Interviewer: A loop lysine on our target, a FeoA family protein from Sporomusaceae, meets both chains of the starting antibody Fv.

The target is: MNKPLSQLVPGQAGKVSKITGNSAIQRRMVNMGLAVGTKVEVQKYAPLGDPIEIKLKGFNLSLRKAEAALIVADIAADTDNRRAG

The starting design is: VH: EVQLQESGPSLVKPSQTLSLTCSVTGDSVTSNEHSWIRKFPGNKLEYMGYIFPGGIIQYHPSLKSRISITRDTSKNQYYLQLNSVTTEDTATYYCASGDLEVWGAGTTVTVSS VL: DIVLTQSPATLSVTPGDSVSLSCRASQSVSDDLHWYQQKSHESPRLLIKYASTLQSGIPSRFSGSGSGTDFTLSINSVETEDFGMYFCQQDYDLPFTFGGGTKLEIK

Predicted structure:
Amino acid sequence: MNKPLSQLVPGQAGKVSKITGNSAIQRRMVNMGLAVGTKVEVQKYAPLGDPIEIKLKGFNLSLRKAEAALIVADIAADTDNRRAG
Amino acid sequence: EVQLQESGPSLVKPSQTLSLTCSVTGDSVTSNEHSWIRKFPGNKLEYMGYIFPGGIIQYHPSLKSRISITRDTSKNQYYLQLNSVTTEDTATYYCASGDLEVWGAGTTVTVSS
Amino acid sequence: DIVLTQSPATLSVTPGDSVSLSCRASQSVSDDLHWYQQKSHESPRLLIKYASTLQSGIPSRFSGSGSGTDFTLSINSVETEDFGMYFCQQDYDLPFTFGGGTKLEIK
């Protein structure tokens, strides 16, 4: 299933399937490492729910909630079961 | 049809700087992350660092004080610089791209006096 | 650093045998565990991405499984071209690390 990153809870992961917005926004997200196919994991939300800290490629990146809303990730059923083994 | 090719010296003296070039064809050096990996004698692999399309760079912490990864988008190349080498830096050096999906052929560098 | 421990160090088999290679992580790496083959005088070749995703052009006799800390690469009916080194690699946390490798050799 596909959800914007802004709708994931801490500990959920997925692979970027689509970046919405205009071409300038899309290029900016790719430049930060958020290309289609990249695995991302939501780490935590700041106390007011913005920004959102995500993990990709071994490092953490902070996104505004509005930015995270533009990044759609594919959350497979096995992704939701990853902690069970 | 992305291809990577390492180039640089095969012999470097201790305390000198090792400089390697990776030439990229079939894709832009800014379209994907690009990495340097080395393989020591005895088959031990070490991920040295990478550069993202937007220029974010991450280095192996043990190398951070003496490593530099840079790129030249006009030549479609990226580079490794490793300062103050010792014989322990003797290895085969690989460039790689796209989550290590595409690797160069590797170049063997010996550090010896 | 996340340590990846591969076992066995050497696996001697006859072509046609089925084998399993183990990779154990010192802490969870989620499914960010990838498998590579390296034959003599060649660069590494990506076989399996994200623990279980077989890469394009890799024979279907290769498969991967596991998550968290325990991972397995399986080769069903080993062929002569499969002999060489096999490495696991994690990119969950920096520094990215490789396992020490398993040598698959002819018996």

What surrounds that lysine?

Designer: Numbering sequentially along each chain, it is target K57. VH E33 and D99 form salt bridges with it, VH Y50 hydrogen-bonds to its backbone, and VH F52 and VL F96 lie against it. All structures and binding effects here are computed predictions, not laboratory measurements.

Interviewer: The first trial changes VH G to A at position 54 and D to E at position 99. What happens?

Designer: Predicted affinity falls. G54, in CDR-H2, makes a backbone hydrogen bond with target N31, while D99, in CDR-H3, pairs with K57. The variant cannot be placed reliably, so crowding by either larger side chain is only a guess.

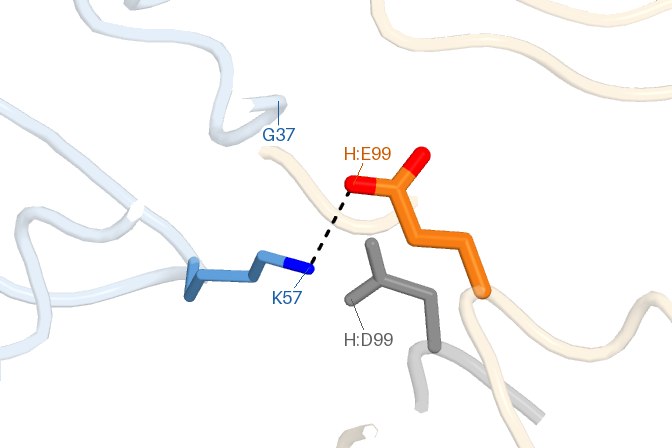
VH D to E at position 99 near target G37 and K57, with the old side chain gray, the new orange and the target blue. Dashes in these pictures mark polar contacts in a single prediction; the text counts only contacts that most of the models share.

Interviewer: What about VH I to T at position 57 with VL Y to R at position 92?

Designer: The calculation disfavors it, leaving its position uncertain. VH I57 has no steady contact, but VL Y92, in CDR-L3, rests against target K55. Arginine there may be repelled by the lysine.

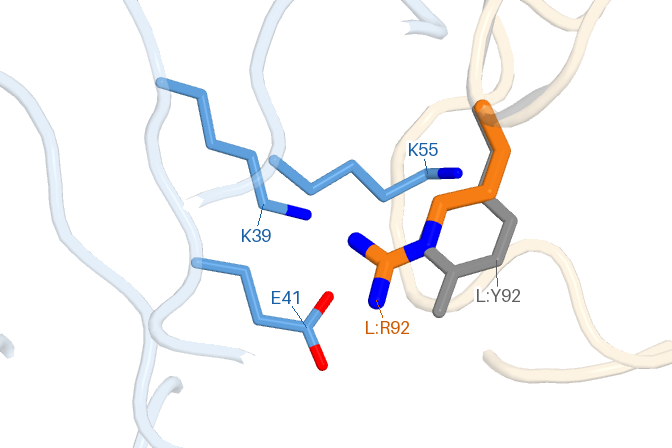
VL Y to R at position 92, overlaid on the earlier pose beside target K39, E41 and K55.

Interviewer: And VH F to D at position 52 with VL S to G at position 30?

Designer: Predicted affinity falls, with no dependable pose. F52, in CDR-H2, covers target G33, K57 and F59, where burying a carboxylate could be costly. Glycine also removes the hydroxyl that S30 offers target K39.

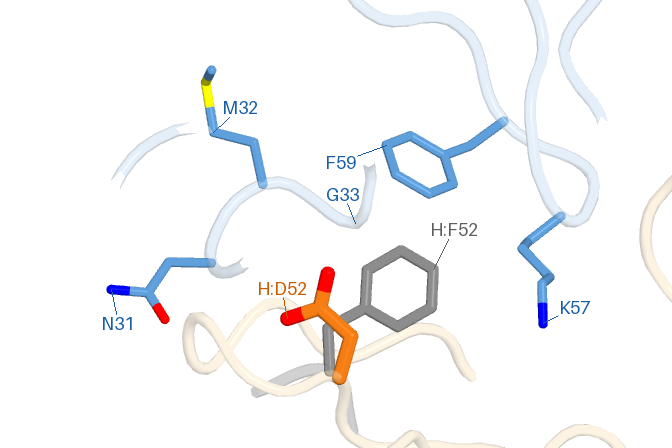
VH F to D at position 52, overlaid on the earlier pose beside target G33, K57 and F59.

Interviewer: Suppose VH takes F to P at position 52, and VL D to S at position 31?

Designer: That is disfavored by the calculation too, and the docking is unclear. Proline may distort the loop as well as removing the aromatic ring, while serine cannot reproduce D31's salt bridges to target K39 and R82.

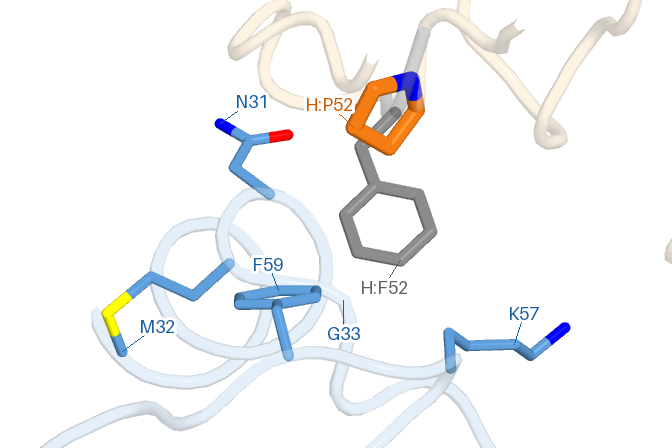
VH F to P at position 52, overlaid on the earlier pose beside target G33, K57 and F59.

Interviewer: How do VL D to N at position 32 and Y to F at position 50 fare?

Designer: Predicted affinity rises, and this becomes the working design. In CDR-L1, N32 trades a salt bridge with target K39 for a hydrogen bond. In CDR-L2, F50 stays against target K15 and K39, whose long hydrocarbon stems may suit a plain ring. VH F52 also gains contact with target M32. Either substitution could be responsible.

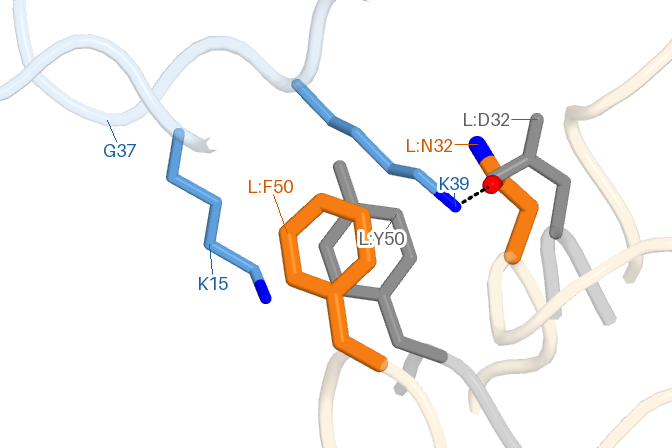
VL Y to F at position 50 and D to N at position 32, with target K15, G37 and K39.

Interviewer: What comes of VL D to Y at position 93 and F to Y at position 96?

Designer: Predicted affinity is about level, so neither is kept. Position 93 swaps its salt bridge with target K55 for packing. Y96 gains a hydrogen bond to the K57 backbone but leaves target G58. Other contacts come and go, and the exchanges may cancel.

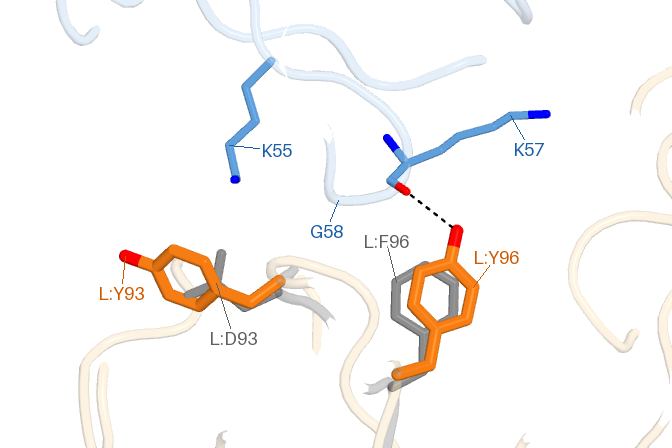
VL F to Y at position 96 and D to Y at position 93, with target K55, K57 and G58.

Interviewer: And VL S to A at position 28 with Y to S at position 92?

Designer: The calculation disfavors the pair and offers no trustworthy structure. S28 has no steady partner, whereas Y92 hydrogen-bonds to target E41 and lies along K55. Serine is probably too short to do both.

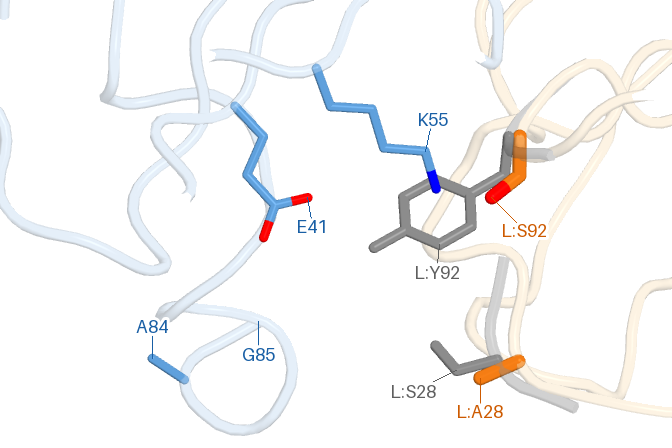
VL Y to S at position 92 and S to A at position 28, with target E41, K55, A84 and G85.

Interviewer: This trial pairs VH F to D at position 52 with VL Y to H at position 92. The result?

Designer: Predicted affinity falls sharply, and the placement is unresolved. Aspartate seems ill suited to F52's greasy neighbors, target M32 and F59, and histidine may not reach E41 as tyrosine does.

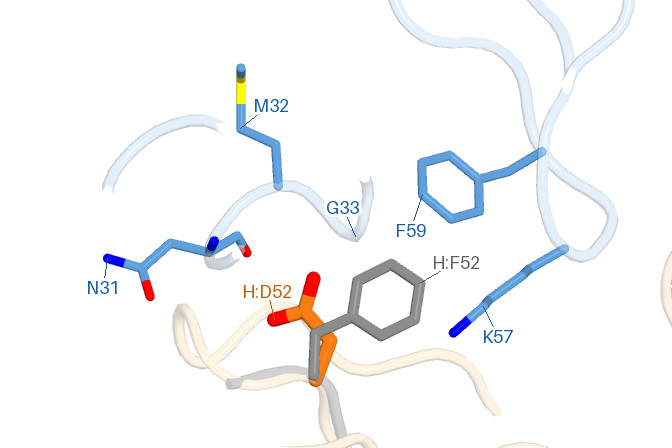
VH F to D at position 52, overlaid on the earlier pose beside target M32, K57 and F59.

Interviewer: What about VH N to D at position 32 with VL F to Y at position 50?

Designer: Predicted affinity falls. VH position 32, in CDR-H1, has no steady contact either way. VL Y50 adds a hydrogen bond to the target K39 backbone, yet VH F52 loses target M32. That hints at a preference for VL F50, though the added VH charge could also matter.

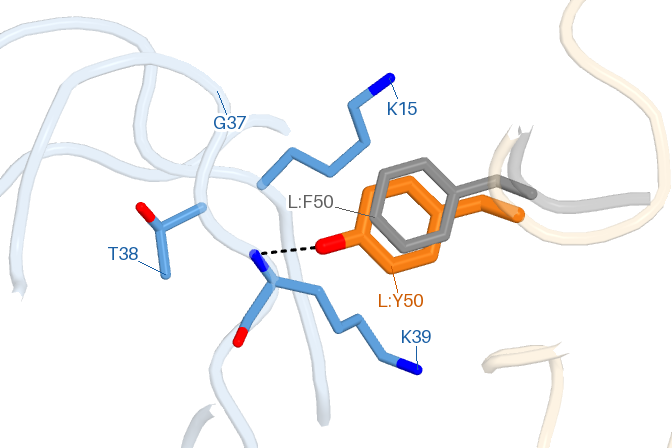
VL F to Y at position 50, with target K15, G37, T38 and K39.

Interviewer: And VH Y to N at position 50 with G to S at position 54?

Designer: The calculation strongly disfavors them and settles on no clear arrangement. Asparagine probably cannot span Y50's distance to the target K57 backbone, and serine may hinder G54's close approach to N31 in the target's helix.

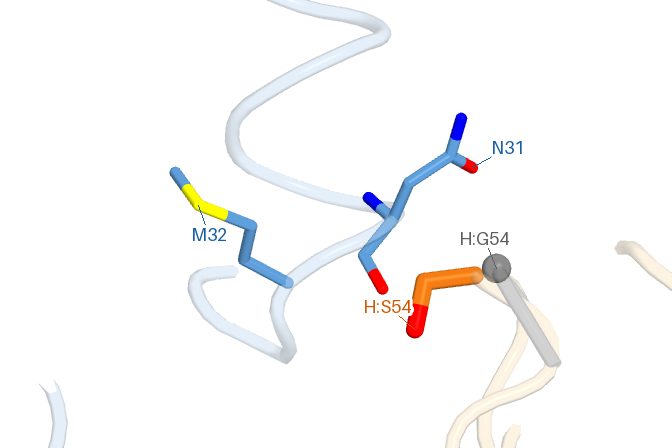
VH G to S at position 54, overlaid on the earlier pose beside target N31 and M32.

Interviewer: How about VH F to L at position 52 with VL D to Y at position 93?

Designer: Predicted affinity rises sharply, and both enter the working design. L52 keeps target K57 and F59 but gives up M32 and G33. Y93 only grazes target K55, losing the salt bridge. Meanwhile VH Y50 gains packing against K57, and VL Y92 against E41. A smaller hydrophobic residue may let its neighbors settle closer, but neither substitution appears alone, and the contacts don't fully explain so large a gain.

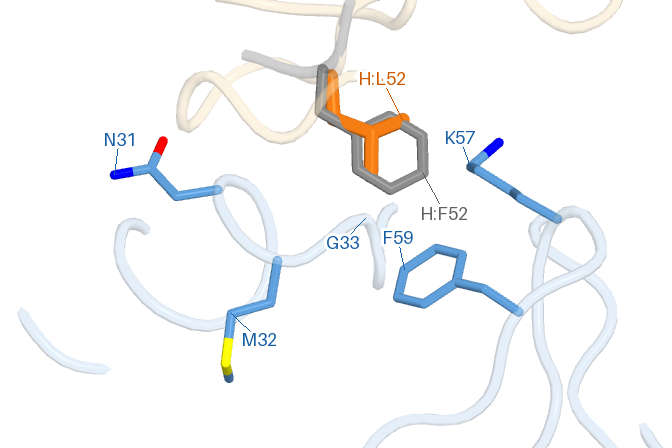
VH F to L at position 52, with target M32, G33, K57 and F59.

Interviewer: What follows from VH Y to R at position 50 and VL S to G at position 30?

Designer: A large fall in predicted affinity. R50 keeps the hydrogen bond to the target K57 backbone but brings positive charge close to that lysine, probably repelling it. G30 loses the bond to target K39. The binder shifts, separating VH L52 from K57 and breaking the bond between VH G54 and target N31.

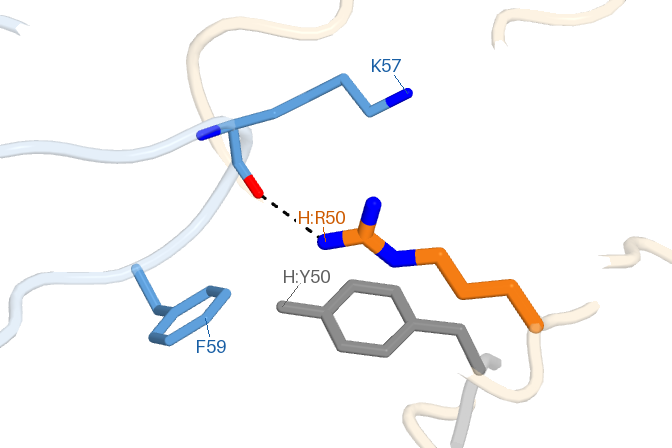
VH Y to R at position 50, with target K57 and F59.

Interviewer: And VH Y to N at position 50 with L to N at position 52?

Designer: These are heavily disfavored by the calculation, with no reliable docking. Y50 and L52 both press against target K57, and small polar amides would likely cover its stem poorly.

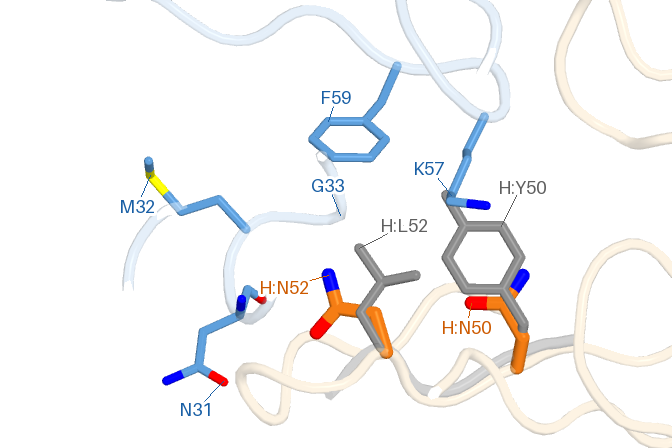
VH Y to N at position 50 and L to N at position 52, overlaid on the earlier pose beside target K57 and F59.

Interviewer: Suppose VH takes E to T at position 33 and G to M at position 54?

Designer: Predicted affinity falls steeply, and the geometry is uncertain. Threonine removes the CDR-H1 charge that pairs with target K57, while methionine may be too bulky where the backbone meets N31.

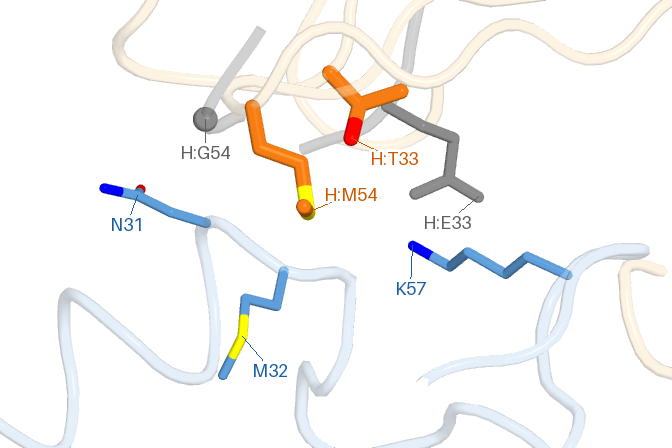
VH G to M at position 54 and E to T at position 33, with target N31, M32 and K57.

Interviewer: What about VL N to D at position 32 with F to L at position 96?

Designer: The calculation disfavors this by a wide margin and cannot place it securely. Aspartate replaces the amide bonded to target K39, and leucine may cover K57 and G58 less well than a ring. The starting design docks with D32, which casts suspicion on L96 without isolating it.

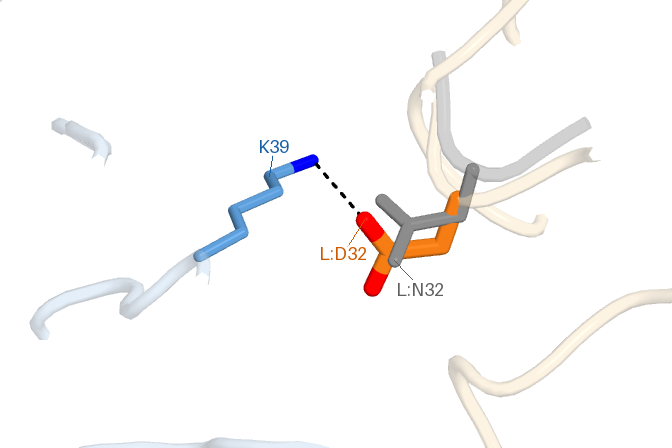
VL N to D at position 32, with target K39.

Interviewer: Which design comes out best overall?

Designer: The working design with VH L52 and VL N32, F50 and Y93. Its predicted affinity is far above the starting design's, and its modelled interface is moderately confident.

Its sequence is: VH: EVQLQESGPSLVKPSQTLSLTCSVTGDSVTSNEHSWIRKFPGNKLEYMGYILPGGIIQYHPSLKSRISITRDTSKNQYYLQLNSVTTEDTATYYCASGDLEVWGAGTTVTVSS VL: DIVLTQSPATLSVTPGDSVSLSCRASQSVSDNLHWYQQKSHESPRLLIKFASTLQSGIPSRFSGSGSGTDFTLSINSVETEDFGMYFCQQDYYLPFTFGGGTKLEIK

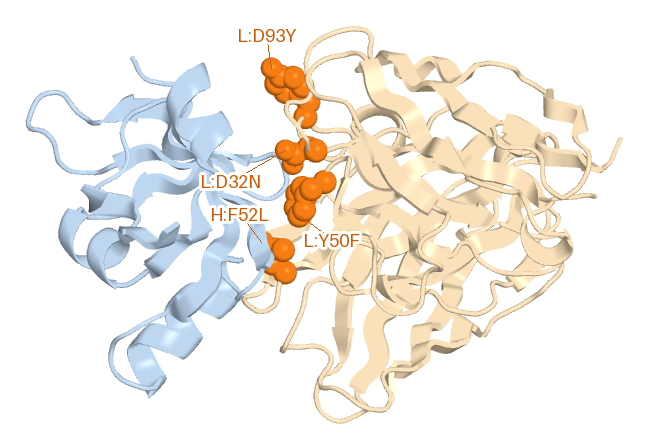
The final complex, with the target pale blue, the binder pale orange and side chains that differ from the start as orange spheres.

Interviewer: So what does this target want from a binder?

Designer: The predictions favor enclosing target K57 with acids at VH 33 and 99, tyrosine at VH 50, leucine at VH 52 and phenylalanine at VL 96, while glycine at VH 54 meets the helix backbone. Around target K39, they favor VL S30, D31 and N32 as polar partners beside the ring of VL F50. VL Y92 spans target E41 and K55.

Because substitutions come in pairs, single-position preferences remain inferences. Still, the predictions argue against positive charge beside these lysines, polar residues or proline at VH 52, anything larger than glycine at VH 54, and smaller replacements for VH Y50, VL Y92 or VL F96. Not every lysine needs another acid: the most favored design gives up salt bridges at VL 32 and 93 while keeping those to K57.